# Fitting a nanobody to a bacterial cytoskeletal protein

The target was a polymer-forming cytoskeletal protein from bacteria, possibly a single domain of it: MSMSPEEKKPVTETSLTKALSRLGQNLIIDGTISGSDDLELAGNFSGKIDLPLHDLSIQKTARVKAEIKAKNVFIHGELDGKLQAERVVIGETGRFSGELIASKVSIQNGARFKGQIKISKDYQP

The starting binder was a nanobody (VHH): EVQLLESGGGEVQPGGSLRLSCAASGFTFSSSVMSWYRQAPGKQREWVSTISIGGTAFYAESVKGRFTISRDNAKNTLYLQMSSLRAEDTAVYYCAKAPNGDVYLSDDLSMYDYWGQGTLVTVKP

In silico complex, binder last:
Amino acid sequence: MSMSPEEKKPVTETSLTKALSRLGQNLIIDGTISGSDDLELAGNFSGKIDLPLHDLSIQKTARVKAEIKAKNVFIHGELDGKLQAERVVIGETGRFSGELIASKVSIQNGARFKGQIKISKDYQP
Amino acid sequence: EVQLLESGGGEVQPGGSLRLSCAASGFTFSSSVMSWYRQAPGKQREWVSTISIGGTAFYAESVKGRFTISRDNAKNTLYLQMSSLRAEDTAVYYCAKAPNGDVYLSDDLSMYDYWGQGTLVTVKP
Repeated sequence: MSMSPEEKKPVTETSLTKALSRLGQNLIIDGTISGSDDLELAGNFSGKIDLPLHDLSIQKTARVKAEIKAKNVFIHGELDGKLQAERVVIGETGRFSGELIASKVSIQNGARFKGQIKISKDYQP
Repeated sequence: EVQLLESGGGEVQPGGSLRLSCAASGFTFSSSVMSWYRQAPGKQREWVSTISIGGTAFYAESVKGRFTISRDNAKNTLYLQMSSLRAEDTAVYYCAKAPNGDVYLSDDLSMYDYWGQGTLVTVKP
């Protein structure tokens, strides 16, 4: 009667959404972020971000000045600094300035880039 | 329909120069992101240079400062001016068309939908 079906569908499968942290557009943060969540960042951030096995999304409203290490980085806002990743996507609204080291880089039409790109297959989390 | 034809390869002494051309047809060249790749004997094809729709140029670290990518949209032609050539530049050089207006900087060849047949550049030891 109870159910293997209902227990195979429990809300615990949605716990994958708990692996995402969001920092809102009205925040001003200076510091270091590290850990094991994917991160969406919409506010102003200055400092260091160390998420070597996880994804970072810099939202359209964000203004970030940082040294960043992350697995996949998606840039829709402003980022100035040093970025080390496996894959970087600079989105249509993204603006990057600085140094970028990654195994793959995509720059969507409309994005702005200034600085240096180094393509390296040696990403080490 | 889409055709890419490289030319300009040949033998050159170390320190010499060559200009490669890629004649394009069958698509709207001025709206396309274009790249050069190369394949040395016994090695995988590797990224050399990319030029955006707007003419922004990107270079692999190994050729930066020595190679210049350019485009002539009136002639539907992509160029690679190579100078200060070294033995390690010996390869078949391929031009490639991206599927959309995004810039892809990667040795991952699956990002490109059309390729030329290549032109051989040999830099004598």

The site consisted of target strands spanning Lys104 to Ile107 and Ile117 to Ile119, with their adjoining loops. The binder's CDR3 paired with the first strand through backbone hydrogen bonds. Its framework Trp47 lay against target Ile119, and its CDR2 Phe58 against target Ile107 and Ile117. Numbering is sequential along each chain and follows no antibody scheme.

All structures and shifts in binding were predicted by computation, and none was checked by measurement. Each design was built from the best one so far, called the incumbent.

## The CDR3 strand and its flanks

The first design combined D102G and M111D. Binder Asp102 had rested against target Gln108 and hydrogen-bonded to the backbone of target Asn109, while binder Met111 had no steady partner. The variant was predicted to be by far the weaker binder. It could not be placed reliably on the target, so no new contacts were available to explain the loss, and the starting design remained the incumbent.

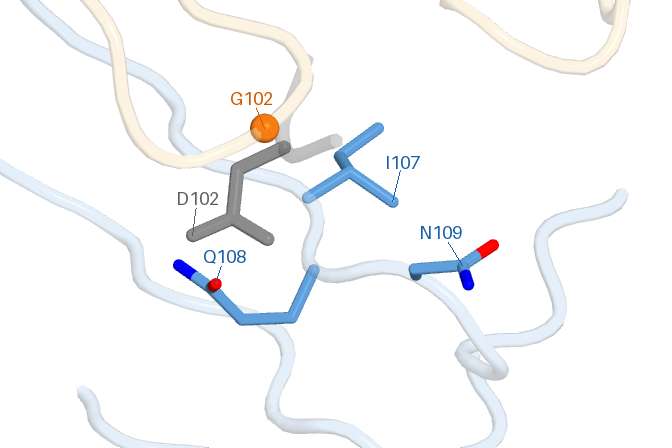
The D102G change, with the old side chain in gray, the new residue in orange, and target Ile107, Gln108 and Asn109 in blue. Each close-up shows one of several predicted models, with close polar atoms joined by dashes; the text counts only contacts that most of the models share.

The next design joined D102T to Y104F and S106M. Binder Tyr104 had touched target Ser106, and the binder's own Ser106 had touched target Lys104. With these changes present, the modelled hold loosened greatly. No dependable pose emerged, and no single change could be blamed.

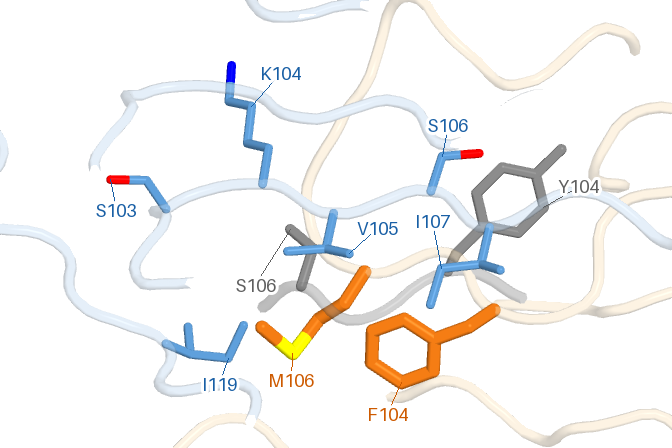
Y104F and S106M beside target Ser103 to Ile107 and Ile119.

I53K, L105I and S106G followed. Binder Ile53 had grazed target Asn109, and binder Ser106 had met target Lys104. Binder Leu105 had paired with the backbone of target Val105 and nestled among target Val105, Ile117 and Ile119. This form was predicted to grip less tightly and was dropped.

Binder Ile105 kept the backbone bond but packed only against target Ile119. Binder Lys53 and Gly106 brushed target Asn109 and Ser103, respectively. Binder Tyr104 left target Ser106, and the salt bridges from binder Asp107 to target Lys121 and from binder Asp108 to target Lys104 disappeared. In exchange, binder Gln44 hydrogen-bonded to target Lys121 and binder Phe58 reached target Phe113. Isoleucine branches close to the backbone and may have filled the hydrophobic patch less well than leucine.

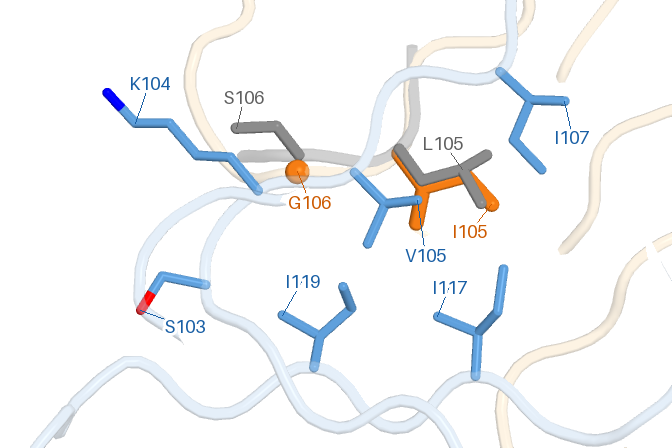
L105I and S106G with target residues including Ser103, Val105, Ile117 and Ile119.

Another design carried D102A, V103I and L105Y. Besides the binder's Asp102 and Leu105, it altered Val103, which had met target Ile107 through both packing and backbone hydrogen bonding. With these changes, the binder was expected to bind far less avidly, and the incumbent stayed. Its placement was uncertain. Tyrosine may have been too large or polar for the leucine's site, but it was not tested alone.

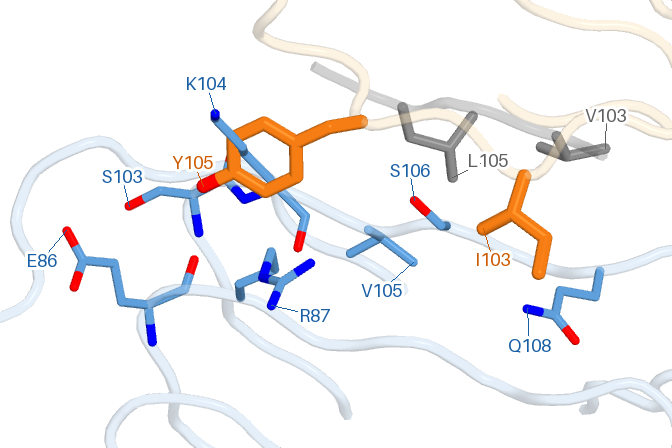
L105Y and V103I laid onto the incumbent's pose, near target Glu86, Arg87, Ser103 to Ser106 and Gln108.

The V103L and S106Y variant replaced binder residues that had touched target Ile107 and Lys104, respectively. It was computed to be much the weaker binder and was set aside. No convincing complex formed in the model. Both side chains had grown, so crowding along the paired strand was one possible cause.

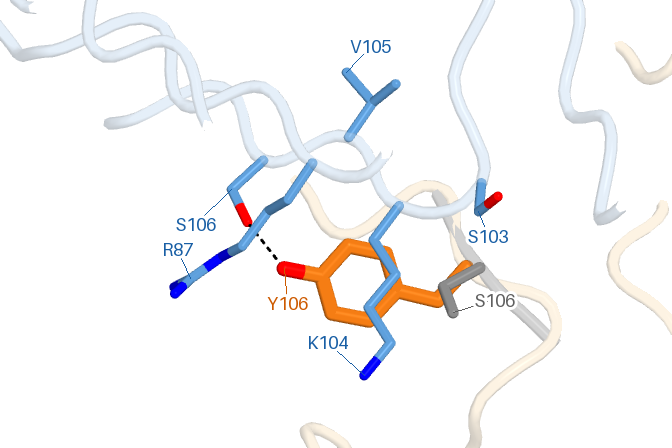
S106Y beside target Arg87 and Ser103 to Ser106.

Y104M, S106A and D108N came next. Binder Tyr104 had leaned on target Ser106, while binder Ser106 and Asp108 had met target Lys104, the aspartate through a salt bridge. Once these changes were made, the predicted hold loosened sharply, and they were discarded. The pose was unresolved. Removing a negative charge next to a lysine may have contributed.

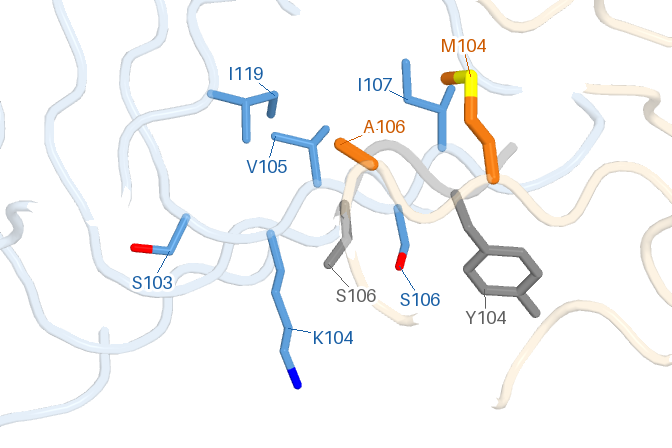
Y104M and S106A laid onto the incumbent's pose, with target Ser103 to Ile107 and Ile119.

## Around target Lys104 and Asn109

The following design combined N100D, D102G and S106G. Binder Asn100 had no lasting contact, whereas binder Asp102 had engaged target Gln108 and Asn109, and binder Ser106 had touched target Lys104. This form was predicted to grip more tightly and became the incumbent.

Binder Asp100 found no steady partner, and the new glycines only skimmed the target. Binder Tyr104 shifted from target Ser106 to Lys104, and binder Asp108 lost its salt bridge. These contacts did not explain the gain. Glycine might have let the loop settle with less strain, but each glycine had already appeared in a poorer design, so any benefit apparently depended on the accompanying changes.

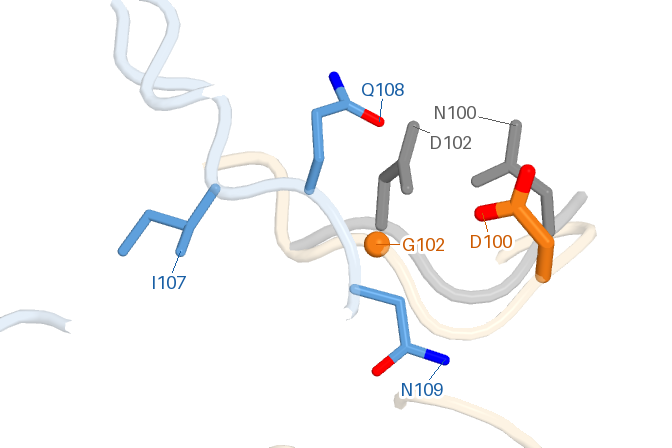
D102G and N100D near target Ile107, Gln108 and Asn109.

A98S and M111D were then added, at binder positions where neither Ala98 nor Met111 had steadily touched the target. With this pair, the binder was expected to bind more avidly, and both changes were carried forward.

Binder Asp111 formed a salt bridge with target Lys104, binder Asp108 regained its bridge to that lysine, and binder Tyr104 returned to target Ser106. Binder Ser98 had no steady partner. Additional negative charge around the lysine was a plausible cause, although A98S could have contributed. M111D had also been in the first design, so its setting evidently mattered.

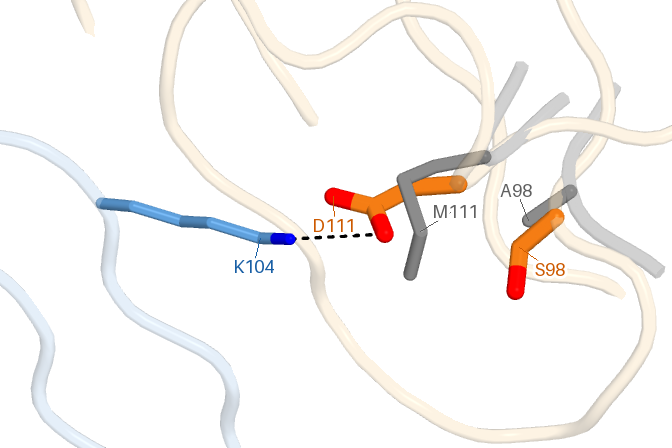
M111D and A98S with target Lys104.

The V103T and D111A variant was built from this new incumbent, altering the binder's valine against target Ile107 and its aspartate bridged to target Lys104. It was predicted to be a much weaker binder and was not kept. Binder Thr103 preserved the backbone bond but lost the packing, binder Ala111 had no stable contact, and the bridge from binder Asp108 also broke. Both a polar group beside isoleucine and the loss of charge pairing could have been costly.

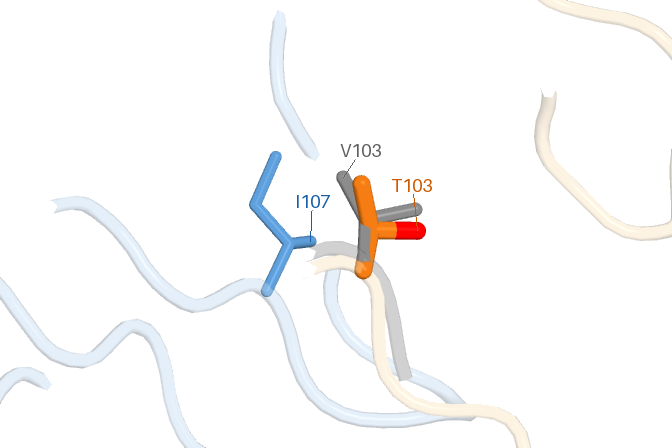
V103T beside target Ile107.

I53K and L109A changed binder residues that had no persistent target contact in the incumbent. With both present, the computed hold tightened, and this design became the incumbent. Binder Lys53 only grazed target Asn109, and binder Ala109 made no steady contact. The contacts therefore left the improvement unexplained, and neither change could take the credit alone.

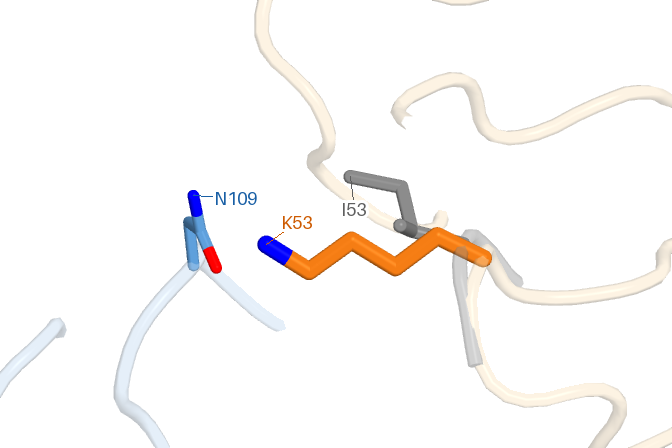
I53K near target Asn109.

D100E and D111G were tried next. By now binder Asp100 lightly touched target Gln108 and Asn109, while binder Asp111 still bridged to target Lys104. This form was predicted to grip far less tightly, leaving the incumbent in place. Binder Glu100 brushed only target Asn109, and binder Gly111 had no steady partner. The lost salt bridge seemed the likelier cause, in keeping with the design containing D111A, though neither design isolated it.

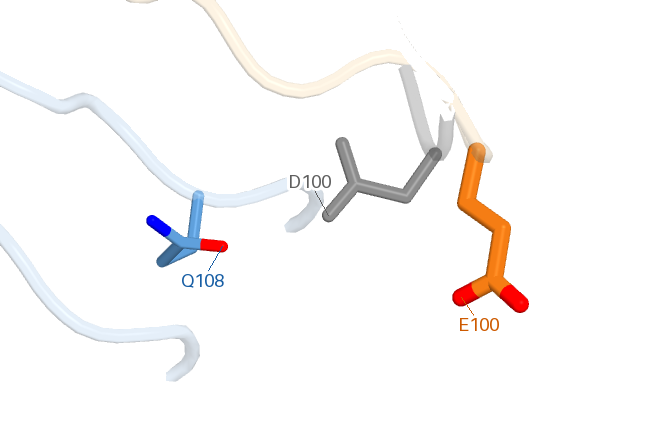
D100E near target Gln108.

Another design paired S98A with G102N. Binder Ser98 had no regular contact, and binder Gly102 had skimmed target Ile107 and Asn109. With these changes, the binder was expected to bind about as before, and the incumbent was retained. Binder Ala98 likewise lacked a partner. Binder Asn102 packed against target Gln108 and hydrogen-bonded to the backbone of target Asn109, as the original aspartate had. Those contacts seemed to add little, unless the two changes offset each other.

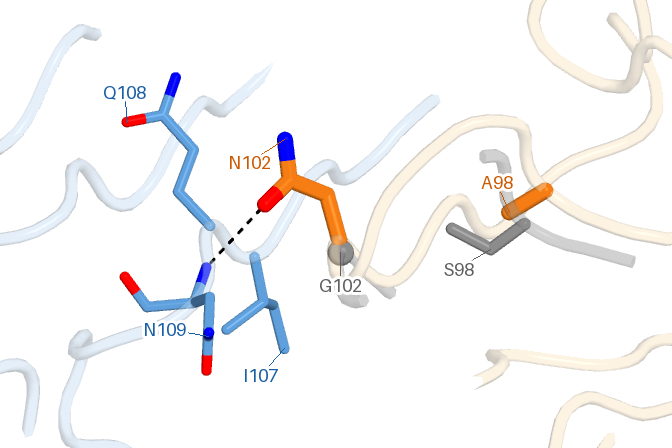
G102N and S98A with target Ile107, Gln108 and Asn109.

## The hydrophobic face of the target strands

K53E, V103I and D107T were made together. Binder Lys53 had brushed target Asn109, binder Val103 had lain against target Ile107, and binder Asp107 had bridged to target Lys121. The variant was modelled as far the weaker binder and was rejected.

Binder Glu53 and Thr107 had no steady contacts, and binder Ile103 kept the backbone bond without the packing. Binder Gly101 gained a backbone bond to target Asn109, but target Lys104 lost its packing with binder Asp108 and its bridge to binder Asp111. The spread of these effects suggested that the loop had shifted, at a cost to both packing and charge pairing.

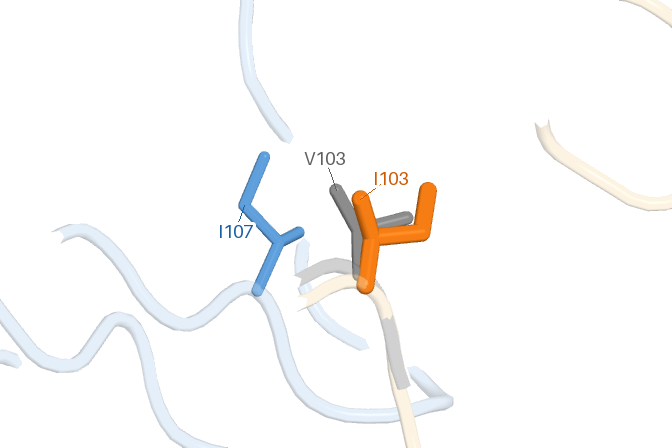
V103I beside target Ile107.

G101Y, L105F and D111Q followed. Binder Gly101 had grazed target Asn109, binder Leu105 had sat among target Val105, Ile117 and Ile119, and binder Asp111 had paired with target Lys104. With these changes present, the predicted hold loosened greatly, and the incumbent stood. No trustworthy pose was found. Added aromatic bulk and lost charge were both possible reasons.

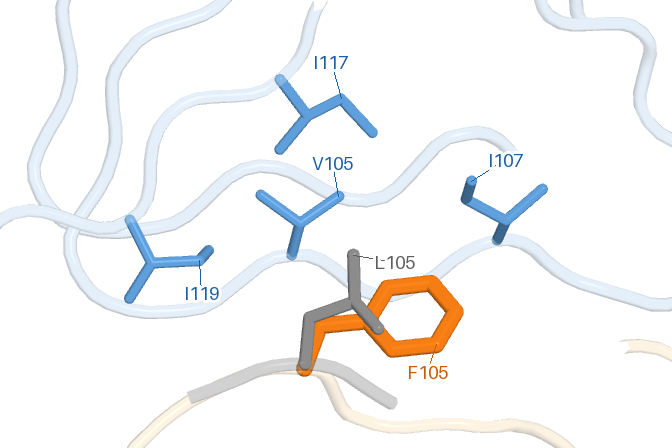
L105F laid onto the incumbent's pose, among target Val105, Ile107, Ile117 and Ile119.

Y104S and L105W replaced the binder's tyrosine against target Ser106 and its leucine in the hydrophobic patch. This form was predicted to grip much less tightly and was not adopted. It too could not be positioned with confidence. Tryptophan may have been too bulky, as tyrosine and phenylalanine may have been before it, although losing the ring of binder Tyr104 could also have mattered.

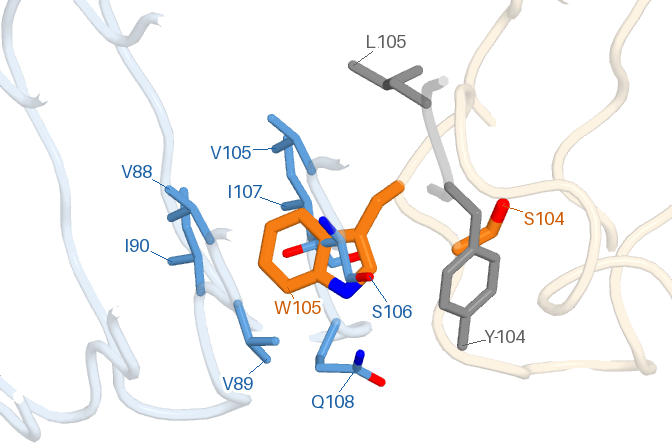
L105W and Y104S laid onto the incumbent's pose, near target Val88 to Ile90 and Val105 to Gln108.

## The whole interface

The best design carried I53K, A98S, N100D, D102G, S106G, L109A and M111D. It was predicted to bind far better than the starting nanobody, and its interface was modelled with confidence.

Its sequence was: EVQLLESGGGEVQPGGSLRLSCAASGFTFSSSVMSWYRQAPGKQREWVSTISKGGTAFYAESVKGRFTISRDNAKNTLYLQMSSLRAEDTAVYYCAKSPDGGVYLGDDASDYDYWGQGTLVTVKP

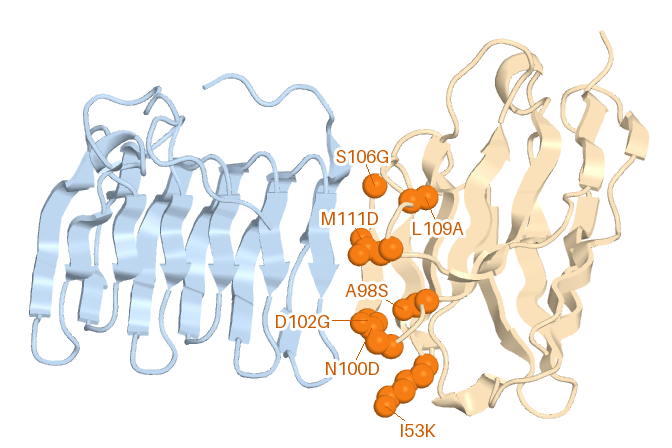
The final complex, with the target in pale blue, the binder in pale orange, and side chains that differ from the start as orange spheres.

The predictions favored a CDR3 that paired with the target's strand and laid modest aliphatic side chains against it. Binder Val103 and Leu105 bonded to the backbones of target Ile107 and Val105, with the valine packed against target Ile107 and the leucine among target Val105, Ile117 and Ile119. Around them, binder Tyr104, Trp47, Phe58 and Glu61 met target Ser106, Ile119, Ile117 and Lys118, respectively.

They also favored acidic side chains facing the target's lysines: binder Asp107 for target Lys121, and binder Asp108 and Asp111 for target Lys104. Small residues suited the flanks of the binder's strand, with glycine at 106 and glycine or asparagine at 102, although their value appeared to depend on the rest of the loop.

The predictions disfavored designs that put an aromatic residue or isoleucine at binder position 105, replaced binder Val103 or Tyr104, added bulk at binder position 106, or removed a lysine-facing aspartate. Because every design changed several residues at once, these preferences were inferred from combinations, and none was established for a single change.